Researcher: The target is the copper chaperone PCu(A)C from an Acidimicrobiia bacterium, possibly just one domain of it.

Target sequence: MKRYLLLTIAIVAAACSGGDALSLEDPWARPSPTGATTAAFFMTIDNPTDTDETLVSAATDACRVTELHLSAMVDGVMSMQRQENGIPVPASETVTLAPGGLHIMCIDRIADFAEGEELDITLEFVDANGDSHTEELTAVVEDR

Starting binder sequence: GLSRSERRERLLELILETARENGISPFEAFARLAQNGDLDEEDAWYLFAYFYDEDGETEFEFPR

Predicted complex (target, then binder):
């Protein structure tokens, strides 16, 4: 009786998640005082690859809704513009999400966003070939 | 003296109180404080995000 089939594993593994991918640096969120229902996430996104990327969405249990926004002032008009087509991160470029500029808006916050709190957020990127991938981060709430 | 965080929290509280007392939206109260010269540009940027909503006002003229 013997059917030992050595199904050898050859599988070497495929585990190349995260090859030469985007580098997501210094993720943080600003504190949200009692009575405020929004918050925001910031970070620096470095694309060292030869392929254009686009940040197309974000998700976190800390927020009921997230949106990608640009704050801009033009000719004395202060505006906040939803980036419905995402935030481009071109090949070999760095894009900074910061107050007064691009950011991830948290609408109807669920977490407190208290200083020192750590909040997990997942970002979805689509590359120029149409392939999507996600990146998971932990942002720290800091008064910067 | 107030730290930057304490100043911004106080401004946010003032905006929300003004909105409630006058029966106006928090965005309108924020815009009135900015137009009265009560906010510098840096504070206006930090506070503006708190009052955004997807069906509401998304821009206003900031006085110089």
């Amino acid at each position: 009786m013997k059917r030992y089939l050595l199904l050898t594993i050859a599988i070497v593994a495929a585990a190349c998640s995260g090859g030469d991918a985007l580098s997501l640096e210094d993720p943080w969120a600003r504190p949200s005082p009692t009575g405020a229902t929004t918050a925001a996430f910031f970070m620096t996104i470095d694309n060292p690859t030869d392929t254009d990327e686009t940040l197309v969405s974000a998700a976190t249990d800390a927020c009921r809704v997230t949106e990608l926004h640009l704050s801009a002032m033009v000719d004395g008009v202060m505006s906040m513009q939803r980036q419905e087509n995402g935030i481009p991160v071109p090949a070999s470029e760095t894009v900074t999400l910061a107050p007064g500029g691009l950011h991830i808006m948290c609408i109807d916050r669920i977490a407190d966003f208290a200083e020192g709190e750590e909040l997990d957020i997942t970002l979805e990127f689509v590359d120029a070939n149409g392939d999507s991938h996600t990146e998971e981060l932990t942002a720290v709430v800091e008064d910067r | 003296g107030l730290s930057r965080s304490e100043r911004r929290e106080r401004l946010l509280e003032l905006i929300l109180e003004t909105a409630r007392e006058n029966g106006i939206s928090p965005f309108e109260a924020f815009a009135r404080l900015a137009q009265n010269g009560d906010l510098d540009e840096e504070d206006a940027w930090y506070l503006f995000a708190y009052f955004y909503d997807e069906d509401g006002e998304t821009e206003f003229e900031f006085p110089r």

Modeller: Every structure and outcome here comes from prediction, with no binding measured.

Researcher: Binder Phe62, in a loop, packs against target Met73 and Met78 and shares a backbone hydrogen bond with Gly76. Is tryptophan in its place an upgrade?

Modeller: No, it's a predicted sideways move, so the starting design remains the running best. Tryptophan keeps the same contacts, and its larger ring seems to add little.

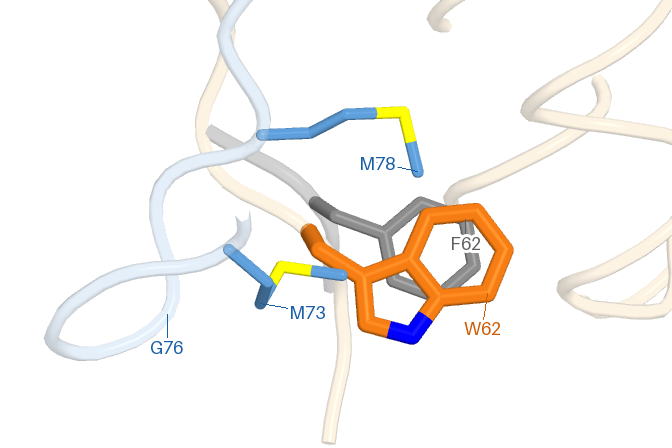
Tryptophan (orange) in place of Phe62 (gray), with target Met73, Gly76 and Met78 (blue). Each close-up shows one of several predicted models, with close polar atoms joined by dashes; the description keeps to bonds found in a majority of the models.

Researcher: Trp45, on the binder's third helix, lies against target Ser71, Ala72, Met73 and Met78. Would aspartate there destabilise the complex?

Modeller: No, stability likely stays the same. Aspartate only grazes Met78 and Gly100, but packing appears elsewhere, including binder Phe30 against target Met78, and may compensate.

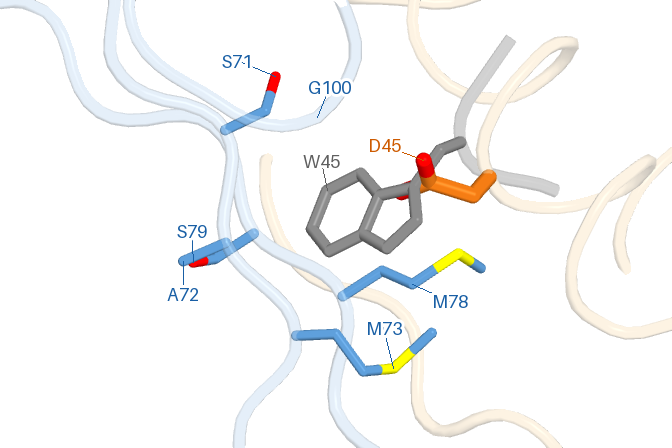
Aspartate in place of Trp45, with target Ser71, Ala72, Met73, Met78 and Gly100.

Researcher: The binder's last residue, Arg64, just brushes target Gly76. What would lysine there do to binding?

Modeller: Probably nothing, by the prediction. Lysine makes no lasting contact, but it keeps the positive charge, and there was little contact to lose.

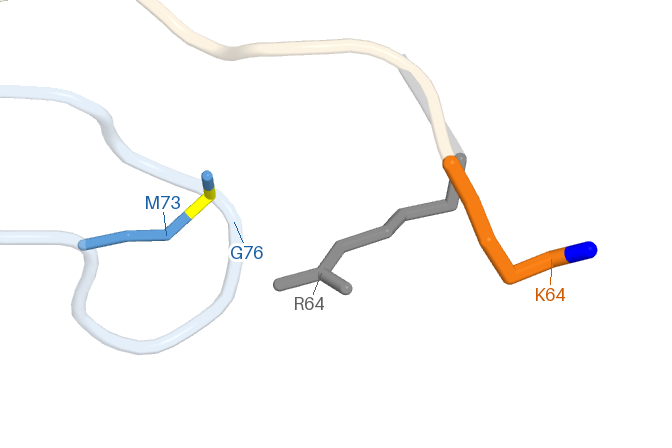
Lysine in place of binder Arg64, with target Met73 and Gly76.

Researcher: Ser5, on the binder's first helix, hydrogen-bonds to target Asp143. Would alanine there make a stronger or weaker binder?

Modeller: Neither; predicted binding is comparable. Without the hydroxyl the bond goes, so it probably contributes little, as is common where water can substitute.

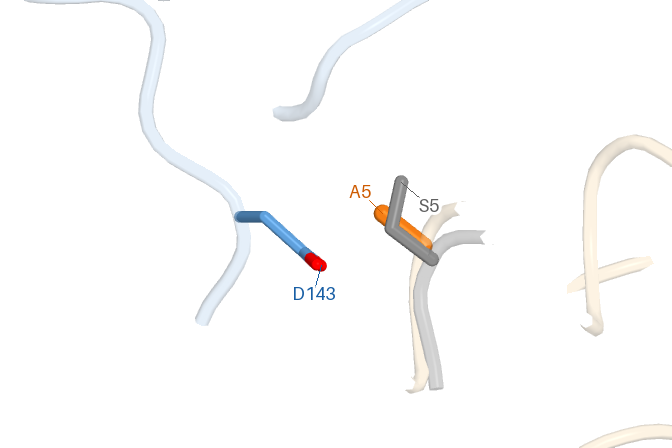
Alanine in place of Ser5, with target Asp143.

Researcher: Phe48, on the binder's third helix, rests on target Met78, Ser79 and Met80. Is lysine there an upgrade?

Modeller: No, it's a predicted downgrade, and we keep phenylalanine. The binder no longer has a reliable modelled placement, so I can't describe new contacts. A charge probably sits poorly against those greasy methionines.

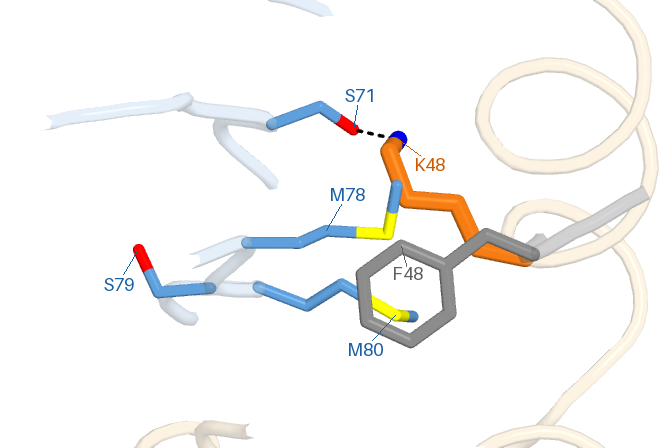
Lysine in place of Phe48, with target Ser71, Met78, Ser79 and Met80.

Researcher: Leu16, on the binder's first helix, has no consistent target contact. Would valine there destabilise the complex?

Modeller: No, stability is likely unchanged. Valine doesn't engage the target either, which presumably explains it.

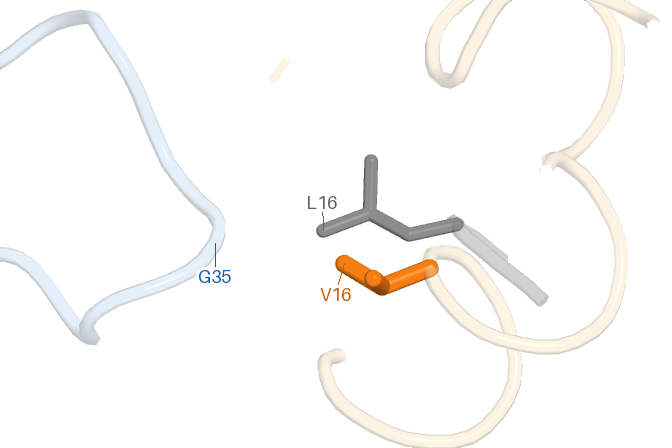
Valine in place of Leu16, with target Gly35.

Researcher: Tyr50, on the binder's third helix, hydrogen-bonds to the backbone of target Pro31 and packs against Ser32, Pro33 and Ala36. What would you expect from histidine?

Modeller: Essentially no change in predicted binding. Histidine keeps Ala36 and hydrogen-bonds to Thr38 instead, so this spot seems to accept either polar ring.

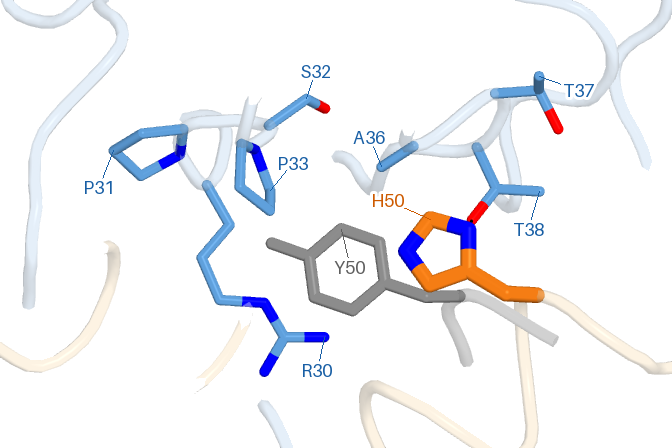
Histidine in place of Tyr50, with target Pro31, Ser32, Pro33, Ala36 and Thr38.

Researcher: Would tyrosine in place of binder Phe48, over target Met78, Ser79 and Met80, bind more strongly or more weakly?

Modeller: Neither, in the model. The ring keeps its packing and gains a hydrogen bond to Met80's backbone, while binder Thr58 loses its own bond there. The two may cancel.

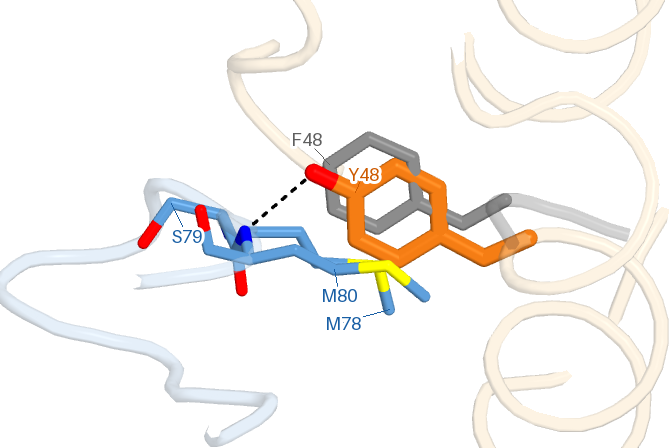
Tyrosine in place of Phe48, with target Met78, Ser79 and Met80.

Researcher: Is threonine an upgrade on binder Trp45, which covers target Ser71, Ala72, Met73 and Met78?

Modeller: No, it's predicted to come out level. Threonine only skims Met73, Met78 and Gly100. Together with the aspartate result, that suggests the big ring is dispensable despite its broad contact.

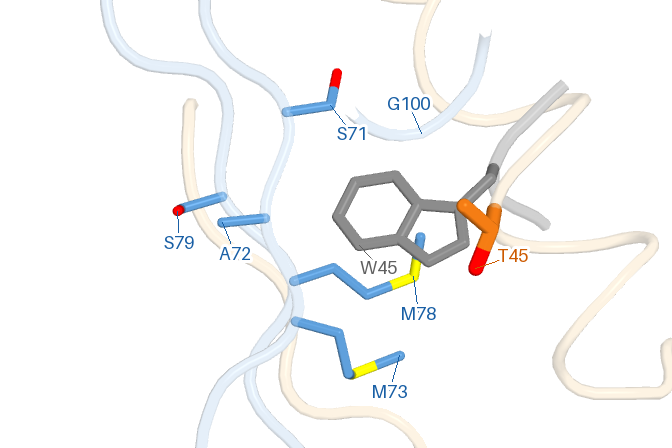
Threonine in place of Trp45, with target Ser71, Ala72, Met73, Met78 and Gly100.

Researcher: Glu9, on the binder's first helix, makes no sustained target contact. Would leucine there destabilise the complex?

Modeller: No, stability likely holds about steady. Leucine reaches target Pro33, a suitable nonpolar partner, but binder Phe62 loses Met73, perhaps offsetting it. The running best is still the starting design.

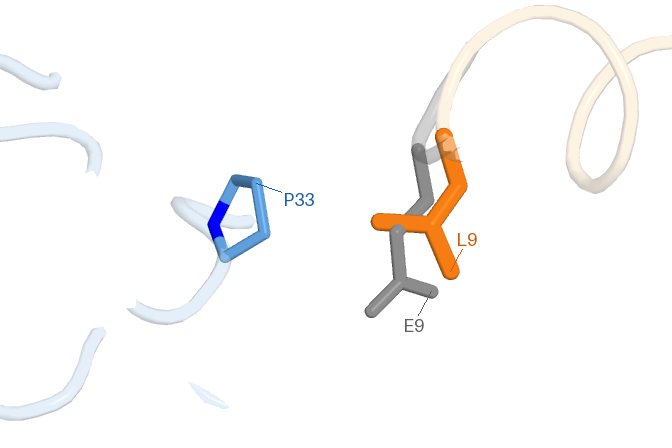
Leucine in place of Glu9, with target Pro33.

Researcher: Glu59, on the binder's strand, packs against target Val77 and Ser79. What would arginine there do to binding?

Modeller: Probably strengthen it, and this design becomes the running best. Arginine keeps Val77 and forms no salt bridge. Nearby, binder Gly56 gains a backbone hydrogen bond with target Arg82, though other contacts go. Both proteins are acidic overall, so reversing a negative charge may ease repulsion.

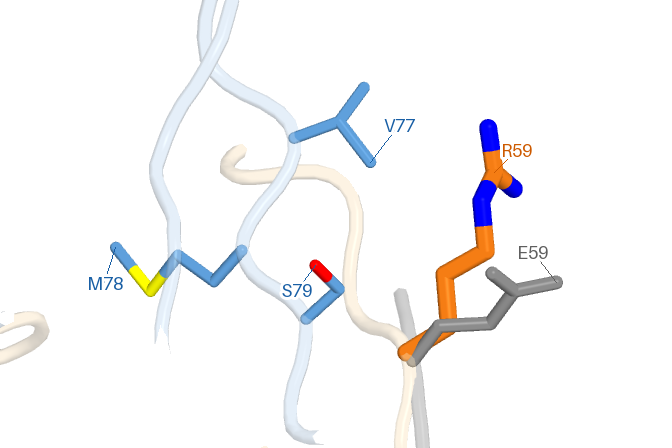
Arginine in place of Glu59, with target Val77, Met78 and Ser79.

Researcher: Binder Arg64 now grazes target Asp75 and Gly76. Would glutamate there give a stronger or weaker binder?

Modeller: Weaker, as predicted, so arginine stays. Glutamate holds no contact, and the Gly56 bond disappears. Since lysine was tolerated earlier, charge is a plausible cause: an acid could be repelled by Asp75.

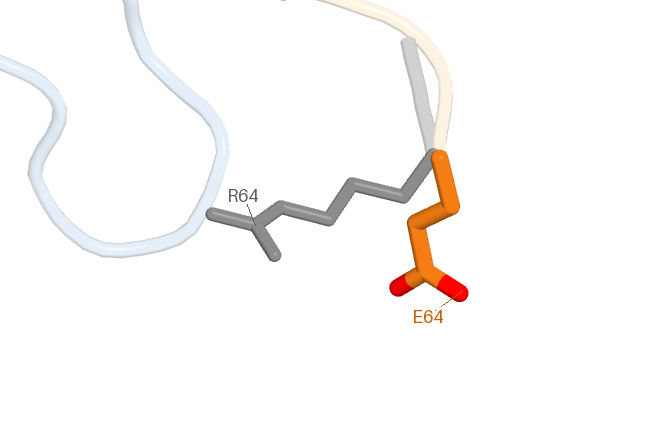
Glutamate in place of binder Arg64, with the old binder laid onto the new pose and no target residue near enough to draw.

Researcher: Thr58, in the loop before the binder's strand, shares a backbone hydrogen bond with target Met80. Is asparagine there an upgrade?

Modeller: Yes, it's a predicted upgrade, and it joins Arg59 in the running best. The backbone bond persists. The third helix regains contacts with target Met78, Thr38 and Ser32, while those gained with Arg59 disappear. That exchange doesn't clearly explain the result, though asparagine may suit the loop's shape.

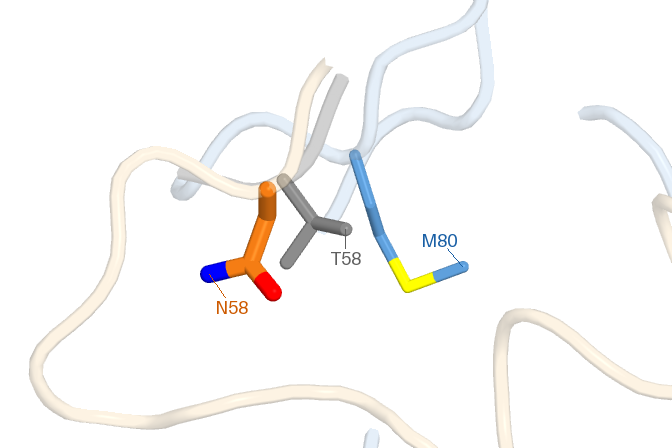
Asparagine in place of Thr58, with target Met80.

Researcher: Binder Arg59 now lies against target Val77 and Ser79. Would leucine there destabilise the complex?

Modeller: Yes, it's likely destabilised, so we keep arginine. Leucine touches the same residues, while binder Tyr50 loses Ser32. With both glutamate and leucine trailing arginine, I infer that positive charge helps here.

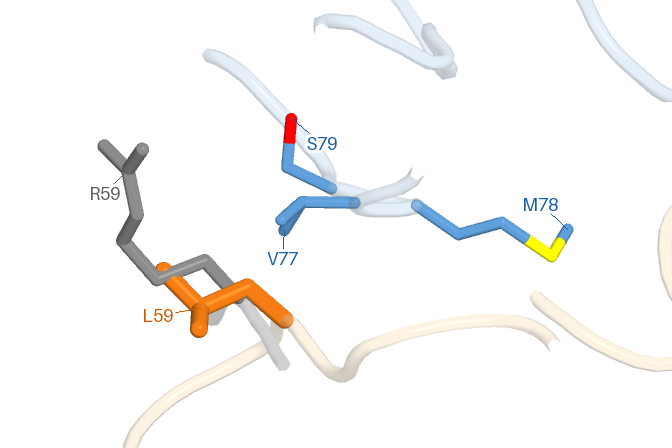
Leucine in place of Arg59, with target Val77, Met78 and Ser79.

Researcher: What would methionine in place of binder Phe48, against target Met78, Ser79 and Met80, do to binding?

Modeller: Probably nothing, and the running best stands. The modelled packing is preserved. Tyrosine and methionine both serve where lysine doesn't, suggesting that uncharged, hydrophobic bulk matters more than a ring.

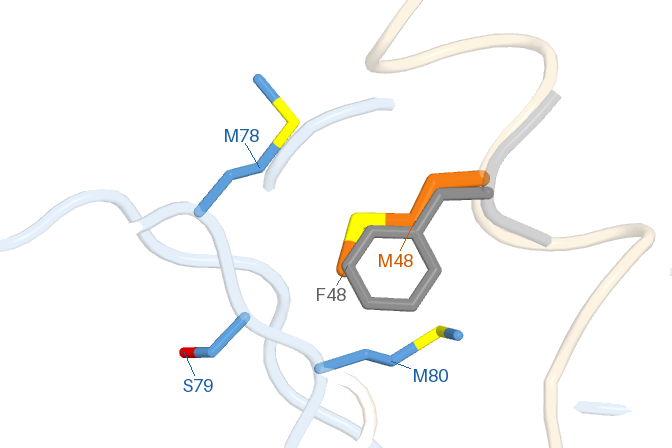
Methionine in place of Phe48, with target Met78, Ser79 and Met80.

Researcher: Ala49, on the binder's third helix, hydrogen-bonds through its backbone to target Thr38. Would isoleucine there make a stronger or weaker binder?

Modeller: Much stronger, according to the prediction, and it becomes the running best. Isoleucine keeps that bond and packs against target Ala39, Ala40, Met80, His103 and Met105. It probably fills a largely nonpolar hollow that alanine left empty.

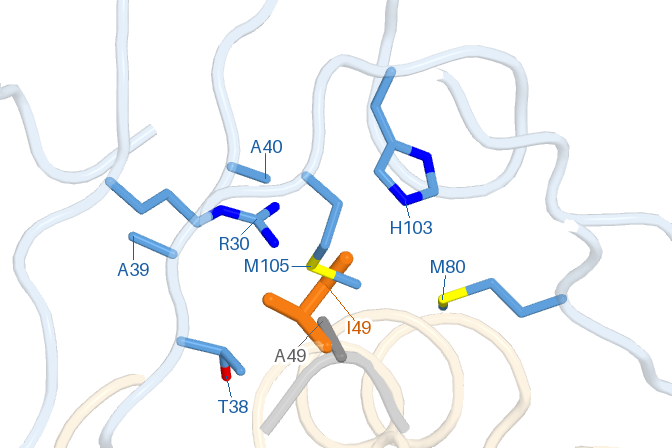
Isoleucine in place of Ala49, with target Thr38, Ala39, Ala40, Met80, His103 and Met105.

Researcher: Which design is best overall?

Modeller: The one with isoleucine in place of Ala49, asparagine in place of Thr58 and arginine in place of Glu59. It is predicted to bind far better than the start, with a confidently modelled interface.

Final sequence: GLSRSERRERLLELILETARENGISPFEAFARLAQNGDLDEEDAWYLFIYFYDEDGENRFEFPR

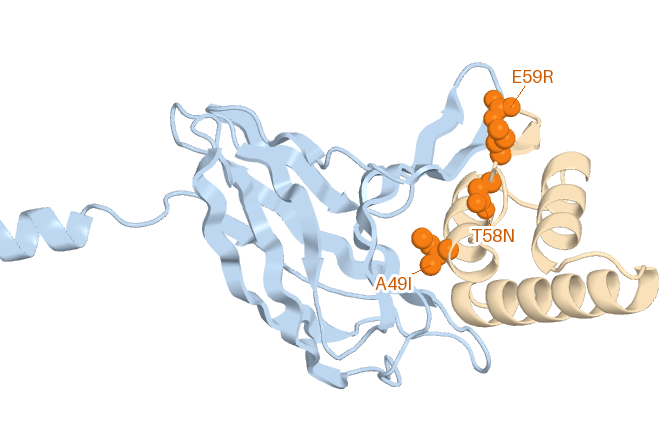
The final complex, with the target pale blue, the binder pale orange and the mutated side chains as orange spheres.

Researcher: So what does this target want from a binder?

Modeller: The predictions favor hydrophobic side chains on its methionine-rich face: isoleucine at binder position 49, reaching Met80, His103 and Met105, and phenylalanine, tyrosine or methionine at 48, over Met78 and Met80. Alongside, binder residues 58, 60 and 62 pair through their backbones with target Met80, Met78 and Gly76. Asparagine is favored at 58, arginine at 59, and either positive residue tried at 64.

Binder positions 5, 9, 16, 45, 50 and 62 tolerate the mutations tried, without predicted gain. The predictions argue against lysine at 48, glutamate or leucine at 59, glutamate at 64, and leaving the hollow beside 49 unfilled.